A tryptophan in a helix near the C-terminus was the landmark of this site on a PemK/MazF family toxin from Euzebyales. Around it lay a second tryptophan and a stretch of leucines and valines, bordered by arginines. The binder was a 125-residue nanobody. All structures and binding effects described here were computed, and none was measured.

Target sequence: MVSRGEIHWHEVEEAGRRPVLVLTADALAPVLRRVLVAGLTTTVRGVDTEVAVGSDDGLPRDGAVNLLDVRGVPAALLVERLAVLRPDRMRAVWTRWRSPPDADR

Starting nanobody: QVQLVESGGGSVQAGGSLRLSCAASGRTGGILVMAWFRQAPGKERENVAVIIIMTGITYYAESVKGRFTISRDNAKNTVYLQMNSLKPEDTAVYYCAALTFGGTPSGRGGPYDYWGQGTQVTVSS

Here is the predicted structure of the unmutated complex.
């Protein structure tokens, strides 16, 4: 149903819709029916755990993928595809996840 | 590459408790999620518990909610499964699994790309 690199509206009860980036196509477990996502934010702090995104990615506003906001979401609550990240942007997401500096040891 | 080693399995009477450990080594900084699975003879492998490493958010199979707790010690690169109120139905080989960023799923269940060797848990009536 969803694919890695897609940005979807996630329906959050009482909070409305939040944009999220799909990190896995497969559910974390069949019984859970949850896929791994990272949240997006328009409150960008410019830290290493954020990846800038915006109109170049098909989004209506500039913002960032927040790699500290990773969670499992029921796939049924990913209600509308908003955008698909370019492969180079998705590679930046991978790189930032590993972005704590490699220790030279 | 990530290596996962489970420990803490054994035999226990129904109603008893066990604590499993899964120590991760290698390039552990890329681990997004760790999970416990189990497989009883003649049954399909099933998820027991999931923990998102960065945030500590957990998910459980319905059959173990309230009895099992997954937790982490990030300083030791280790996750645990505390199993209380054990039942004979919990008898299985328990496997630790890890999902890494950019990894290729192993085909053993879900998106996980690294798996441990398994540890046997036997619950006798």
């Amino acid at each position: 149903m969803v694919s890695r690199g897609e940005i979807h509206w996630h329906e959050v009860e009482e909070a409305g819709r939040r944009p999220v980036l799909v990190l896995t196509a497969d559910a974390l477990a069949p019984v859970l029916r949850r896929v791994l996502v990272a949240g997006l934010t328009t409150t960008v702090r410019g830290v290493d755990t954020e990846v800038a995104v915006g109109s170049d990615d098909g989004l209506p506003r500039d913002g960032a993928v927040n790699l500290l906001d990773v969670r499992g979401v029921p796939a049924a609550l990913l209600v509308e595809r908003l955008a698909v990240l370019r492969p180079d942007r998705m590679r930046a997401v991978w790189t930032r996840w590993r972005s704590p500096p490699d220790a030279d040891r | 590459q990530v290596q996962l080693v489970e420990s803490g399995g054994g035999s226990v009477q129904a109603g008893g408790s066990l604590r499993l450990s899964c120590a991760a080594s290698g390039r552990t900084g890329g681990i997004l999620v760790m999970a416990w699975f189990r497989q009883a003879p003649g049954k399909e492998r099933e998820n027991v518990a999931v923990i998102i490493i960065m945030t500590g958010i957990t998910y459980y199979a319905e059959s173990v909610k309230g009895r099992f707790t997954i937790s982490r010690d990030n300083a030791k690169n280790t996750v645990y499964l505390q199993m209380n109120s054990l039942k004979p139905e919990d008898t299985a080989v328990y496997y630790c699994a890890a999902l890494t960023f950019g990894g290729t799923p192993s085909g053993r269940g879900g998106p996980y790309d690294y798996w441990g060797q398994g540890t046997q848990v036997t619950v006798s009536s």

Numbering runs sequentially along each chain and follows no antibody scheme. At the start, CDR1 residues L32 and V33 lay against the target's L36, with L32 also reaching the landmark W97. CDR2 covered the target's V70 to G72, while CDR3 stretched from its T24 to L28 segment across to W94. Each variant was compared with the incumbent, the best design up to that point.

## Variant 1: G29→P and F101→R

G29 in CDR1 only grazed the target's W97, while F101 in CDR3 rested on its V93 and W94. Substituting both left the modelled interaction about the same, and neither change was kept. P29 remained peripheral. R101 still lay against W94 and hydrogen-bonded to the backbone of W94 and W97, but binder L32 and L99 lost contacts with target L36 and T24. Polar gains may have offset lost packing.

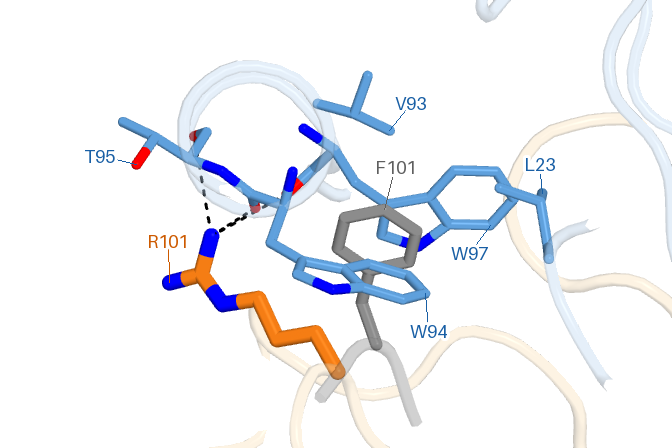
F101→R near target V93, W94 and W97, with the old side chain gray, the new one orange and target residues blue. In every panel, a dashed line is a polar contact in that particular model; the text follows the consensus of the predictions, so the two can differ.

## Variant 2: Y59→T

Y59 in CDR2 lay against the target's L32, R34 and G72 and hydrogen-bonded to the G72 backbone. With threonine there, the modelled interaction became far weaker, and the variant was dropped. No reliable binding arrangement emerged. Threonine has a hydroxyl too, but is probably too short to replace either the ring's packing or its hydrogen bond.

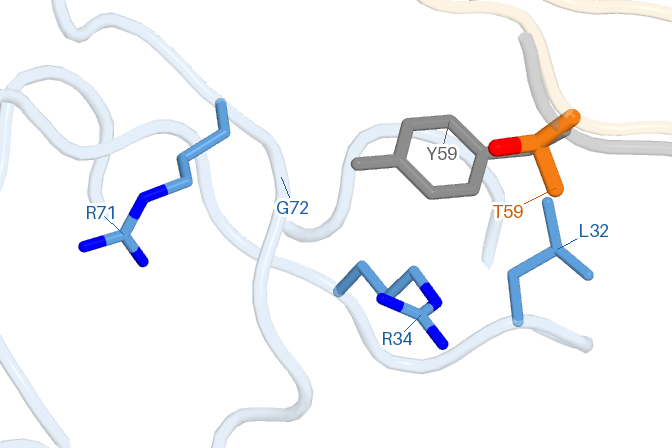
Y59→T beside target L32, R34 and G72.

## Variant 3: G30→Q and Y59→T

The same threonine substitution was paired with a change at CDR1's G30, which had only brushed the target's W97 and R98. This pair was expected to hurt greatly and was discarded. The complex again could not be placed with confidence. Losing the tyrosine would suffice to explain that, and glutamine offered no evident rescue.

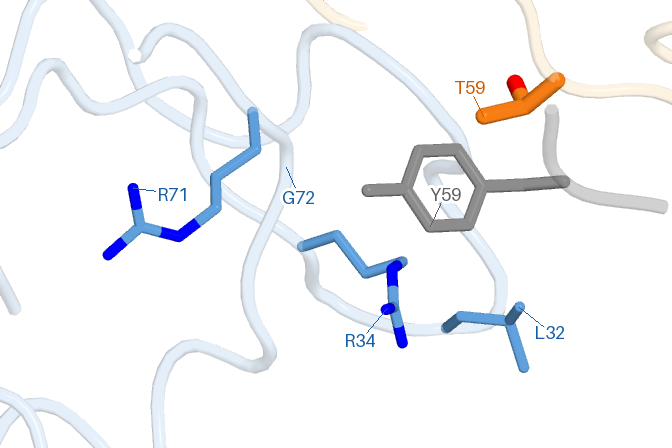
Y59→T with target L32, R34, R71 and G72.

## Variant 4: Y59→N and L99→Q

Here Y59 gave up its place against target G72, and CDR3's L99, which packed on target T24, became polar. The modelled interaction weakened sharply, so the incumbent stood. There was no trustworthy pose to inspect. Asparagine, like threonine, lacks tyrosine's reach, though the glutamine may also have contributed.

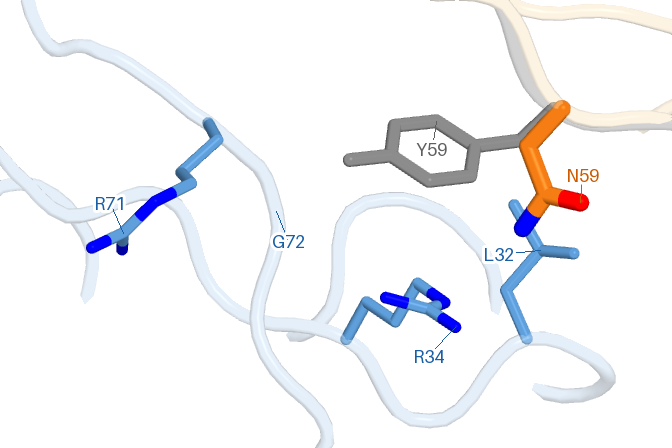
Y59→N near target L32, R34 and G72, with the variant laid onto the earlier design's pose.

## Variant 5: G102→Y

G102 in CDR3 made only glancing contact with the target's R4. Adding a tyrosine side chain made no appreciable difference to predicted binding, and it was not retained. The ring found no consistent partner on the target, which probably explains why the extra bulk earned nothing.

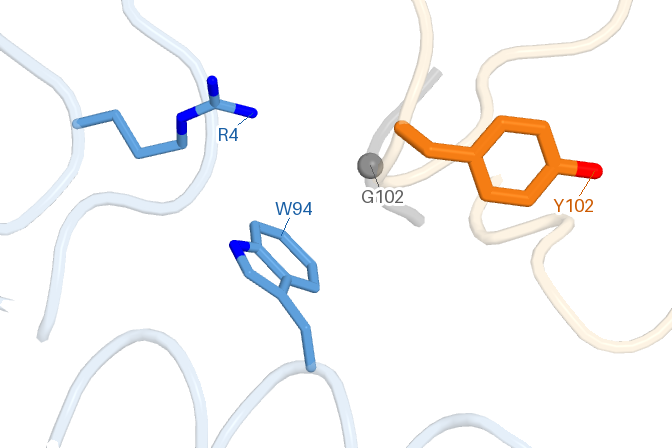
G102→Y near target R4 and W94.

## Variant 6: T55→L

T55 in CDR2 sat lightly against the target's L68 and V70. Leucine was expected to hurt, and threonine stayed. The variant's pose was uncertain, so contacts could not explain the loss. Despite the hydrophobic neighbours, this position may need a small or polar side chain.

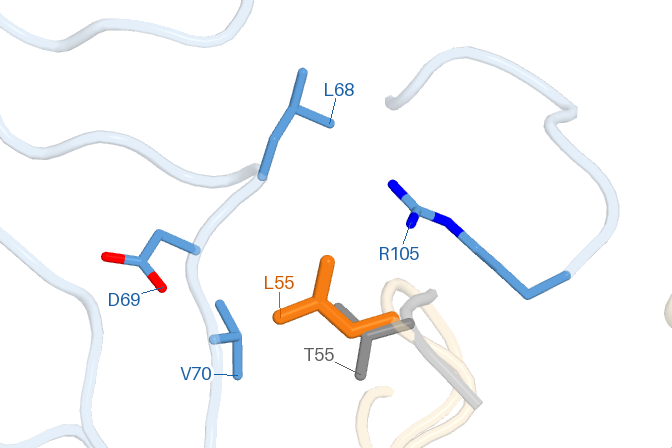
T55→L beside target L68, D69 and V70.

## Variant 7: G102→N and P111→I

Both substitutions fell in CDR3, where G102 skimmed the target's R4 and P111 covered its T24, D26, A27 and L28. The modelled interaction got stronger, and the pair became part of the incumbent. N102 now leaned on target W94, while I111 kept proline's partners except A27. Elsewhere, binder V50 reached target L32, Y59 reached target L28, and the F101 backbone hydrogen-bonded to R4. The loop may have settled more closely, but this comparison could not divide the credit.

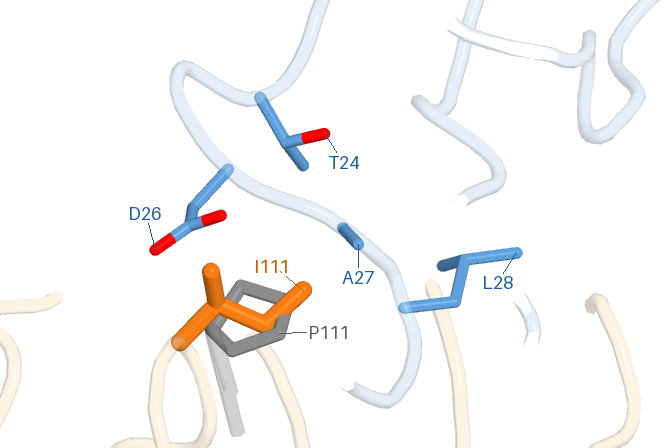
P111→I against target T24, D26, A27 and L28.

## Variant 8: L32→M

The binder's L32, in CDR1, bridged the target's L36 and W97. Methionine was expected to help and was carried forward. Its partners were the same, so the contacts alone did not account for the gain. Plausibly, a flexible, unbranched side chain fitted better between the leucine and the indole ring.

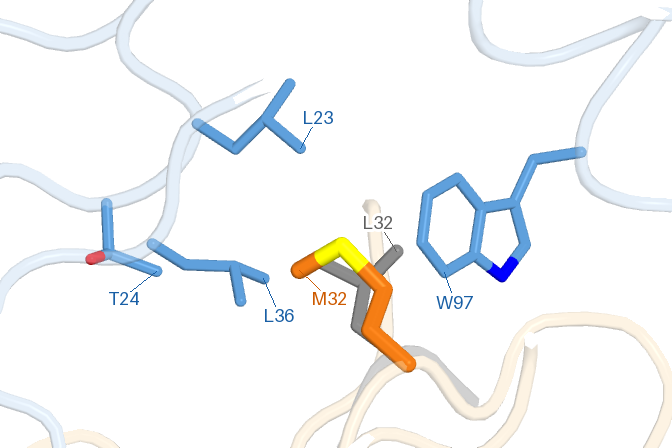
Binder L32→M among target L23, T24, L36 and W97.

## Variant 9: M54→I

In the incumbent, M54 of CDR2 touched the target's L67, W97 and P101. The modelled interaction was essentially unchanged with isoleucine, and methionine remained. I54 kept W97 and exchanged the other partners for V70, suggesting that this spot could accommodate more than one hydrophobic shape.

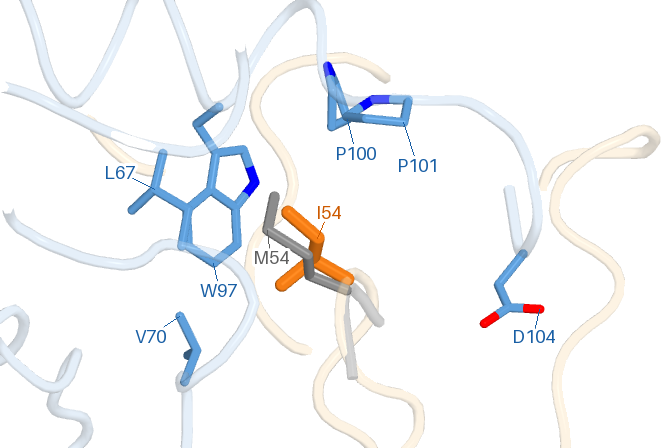
M54→I near target L67, V70, W97 and P101.

## Variant 10: I52→L

I52 in CDR2 nestled against the target's L36, V70 and R71. Moving to its isomer weakened the modelled interaction, and the change was rejected. Leucine kept those partners, but binder M54 lost target P101 and binder I57 lost R71. Shifting the side-chain branch outward may have disturbed the rest of the loop.

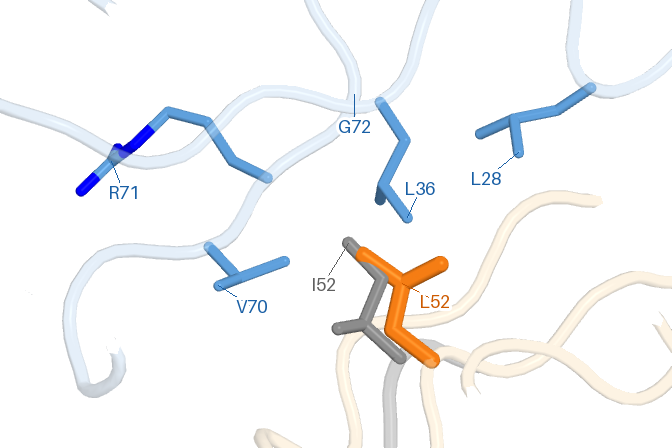
I52→L against target L36, V70 and R71.

## Variant 11: I31→W

I31 in CDR1 used its backbone to hydrogen-bond to the target's W97. Tryptophan was expected neither to help nor to hurt, and was left out. The bond persisted and binder M54 gained target P100, but the new ring added no packing of its own. A contact made through the backbone was presumably indifferent to this swap.

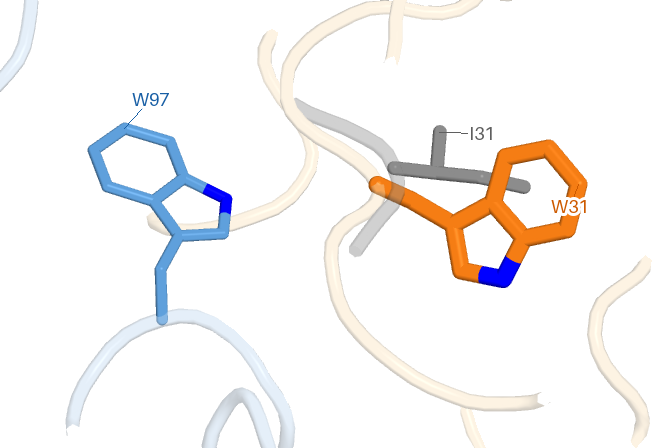
I31→W next to target W97.

## Variant 12: I31→R and N102→E

Charges replaced I31, with its backbone bond to target W97, and N102, which rested on target W94. The modelled interaction was much weaker, and neither was adopted. The nanobody shifted: R31 hydrogen-bonded to the target backbone around R96 to S99, while E102 left W94 and scarcely reached R98. Binder M32 lost L36 and W97, and V33 lost L28. The new hydrogen bonds apparently could not repay that lost hydrophobic packing, though neither substitution could be blamed alone.

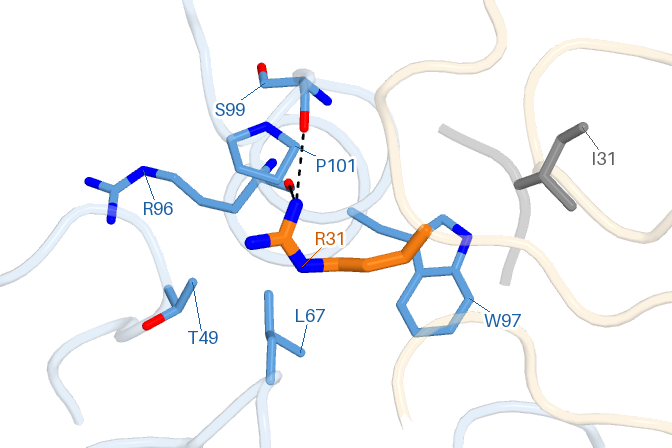
I31→R near target R96, W97 and S99, with the old binder laid onto the new pose.

## Variant 13: L99→A

By this stage, L99 in CDR3 had only a faint hold on the target's T24 and L28. Trimming it to alanine strengthened the modelled interaction and gave a new incumbent. A99 made no lasting target contact, but binder V50 gained L28 and I111 sat against T24, while M54 lost target P101. Removing little-used bulk may have let neighbouring residues close in.

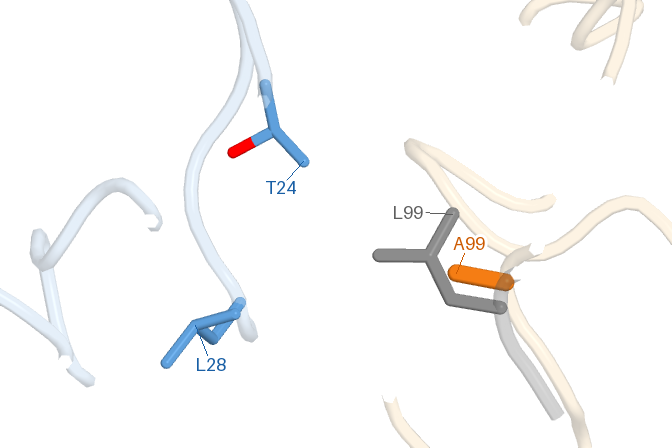
L99→A near target T24 and L28.

## Variant 14: I57→L and I111→V

I57 in CDR2 lay along the target's R71, and I111 covered its T24, D26 and L28. Conservative as they looked, these substitutions were together expected to hurt badly and were set aside. Both new residues kept the old partners. However, Y59 lost target L28, and binder R27 came near the like-charged target R98. Looser packing and repulsion might both have mattered, with each substitution's share unknown.

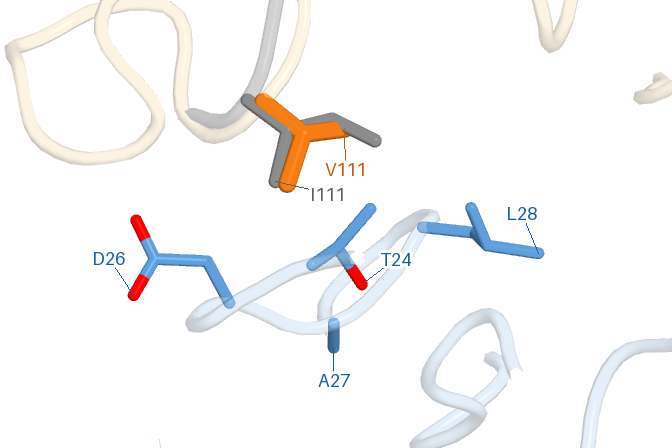
I111→V against target T24, D26, A27 and L28.

## Variant 15: I52→L

This substitution was tried again with A99 in place, I52 still contacting target L36, V70 and R71. The modelled interaction got far weaker, and isoleucine was retained. Leucine traded V70 for L28, while binder V33 lost L36 and V50 lost L28. In both backgrounds, then, leucine cost its neighbours contacts, pointing to a need for isoleucine's particular shape.

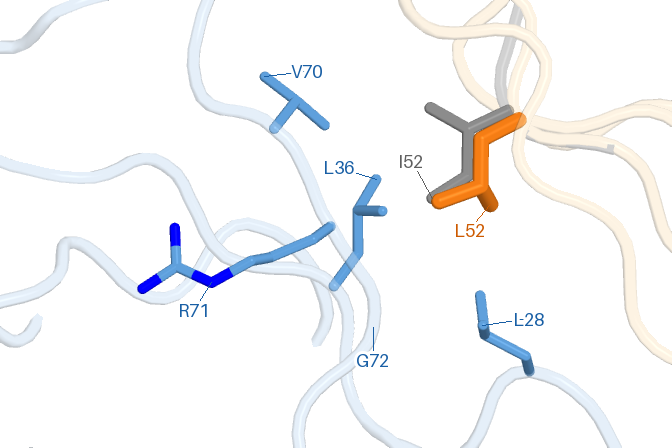
I52→L among target L28, L36, V70 and R71.

## Variant 16: I111→P

I111, lying on target T24, D26 and L28, was returned to the original proline. The reversal was expected to hurt and was not kept. Proline regained A27, but Y59 lost target L28. This isolated a benefit of isoleucine in the current background, perhaps through supporting the packing around L28.

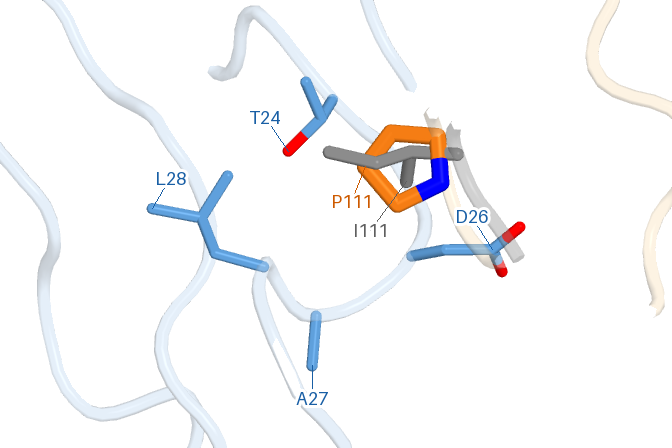
I111→P with target T24, D26, A27 and L28.

## Variant 17: Y59→W and N102→S

Y59 packed against target L28, L32, R34 and G72 and bonded to the G72 backbone, while N102 touched target W94. Replacing both made the modelled interaction much weaker, and the incumbent held. No dependable pose was found. Tryptophan is aromatic but bulkier and lacks tyrosine's hydroxyl, a likely cause, although serine's effect was not separated.

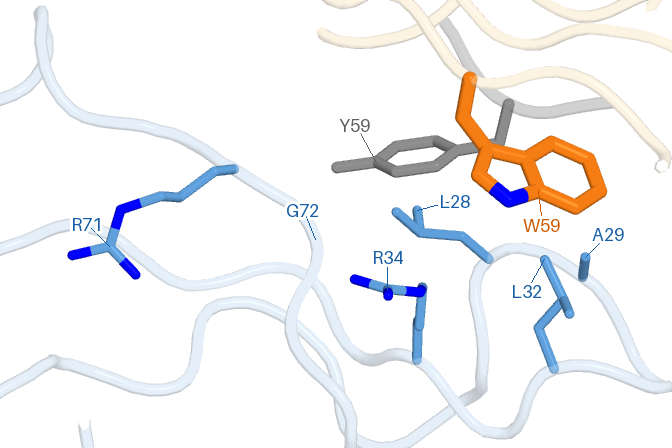
Y59→W near target L28, L32, R34 and G72.

## Variant 18: Y112→I

Y112 in CDR3 both packed against the target's L28 and hydrogen-bonded to its backbone. A large drop in predicted binding came with isoleucine, which was rejected. It made no stable target contact, and the pose moved, separating binder I57 from R71, F101 from R4 and I111 from T24. Such widespread losses suggested that the tyrosine helped fix the whole nanobody's orientation.

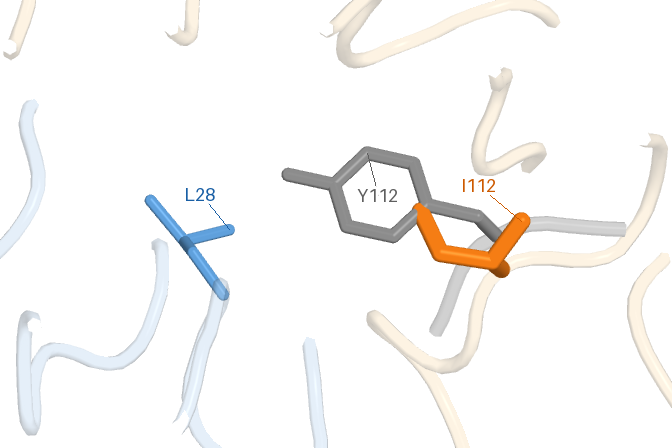
Y112→I beside target L28.

## Variant 19: N102→F

N102 rested against the target's W94. Phenylalanine weakened the modelled interaction, so asparagine stayed. The ring also touched W94, but binder V50 lost target L28. As with the earlier tyrosine, aromatic bulk here brought no benefit, and it may have nudged the interface out of place.

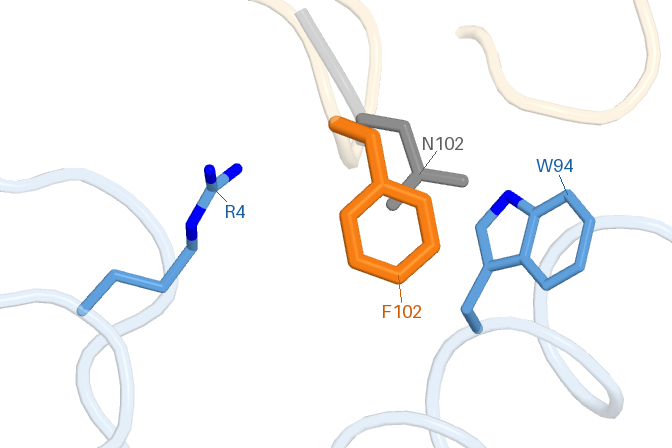
N102→F near target R4 and W94.

## The resulting design

The best design was variant 13, carrying L32→M, L99→A, G102→N and P111→I. Its modelled interaction was far stronger than the starting nanobody's, and its interface was predicted with confidence.

Its sequence: QVQLVESGGGSVQAGGSLRLSCAASGRTGGIMVMAWFRQAPGKERENVAVIIIMTGITYYAESVKGRFTISRDNAKNTVYLQMNSLKPEDTAVYYCAAATFNGTPSGRGGIYDYWGQGTQVTVSS

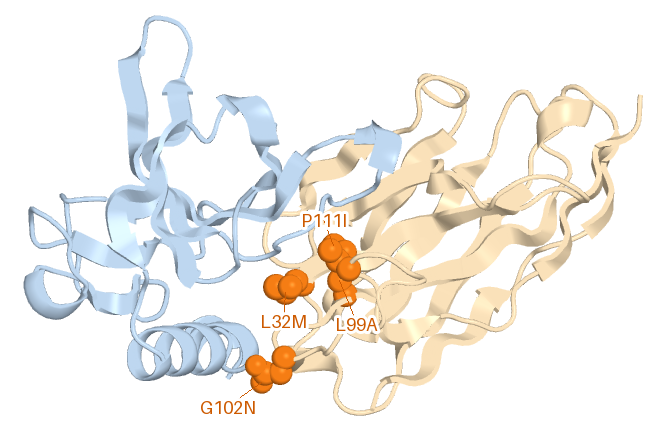
The whole final complex, with the target pale blue, the binder pale orange and side chains that differ from the start as orange spheres.

## What the target wants

The predictions favored tyrosines at binder positions 59 and 112, combining ring packing with hydrogen bonds to the target backbone at G72 and L28. Every variant that replaced either was expected to bind far more weakly.

Between these anchors and W97, the models favored well-fitted hydrophobic side chains: methionine at binder position 32 against target L36 and W97, isoleucine at 52 against L36, V70 and R71, and isoleucine at 111 over T24, D26 and L28. Binder V33 and V50 completed the packing on L28, and F101 covered target M90, V93, W94 and W97. Modest side chains were preferred at binder positions 55, 99 and 102, namely threonine, which ended up bonded to the V70 backbone, alanine and asparagine. Positions 31 and 54 each tolerated another hydrophobic residue.

The predictions argued against leucine at 52 or 55, phenylalanine at 102, and gaining hydrogen bonds at the expense of the CDR1 packing. Above all, they favored keeping the target's L28 and L36 closely covered, since many of the weaker variants lost contact there, often through residues that had not themselves been changed.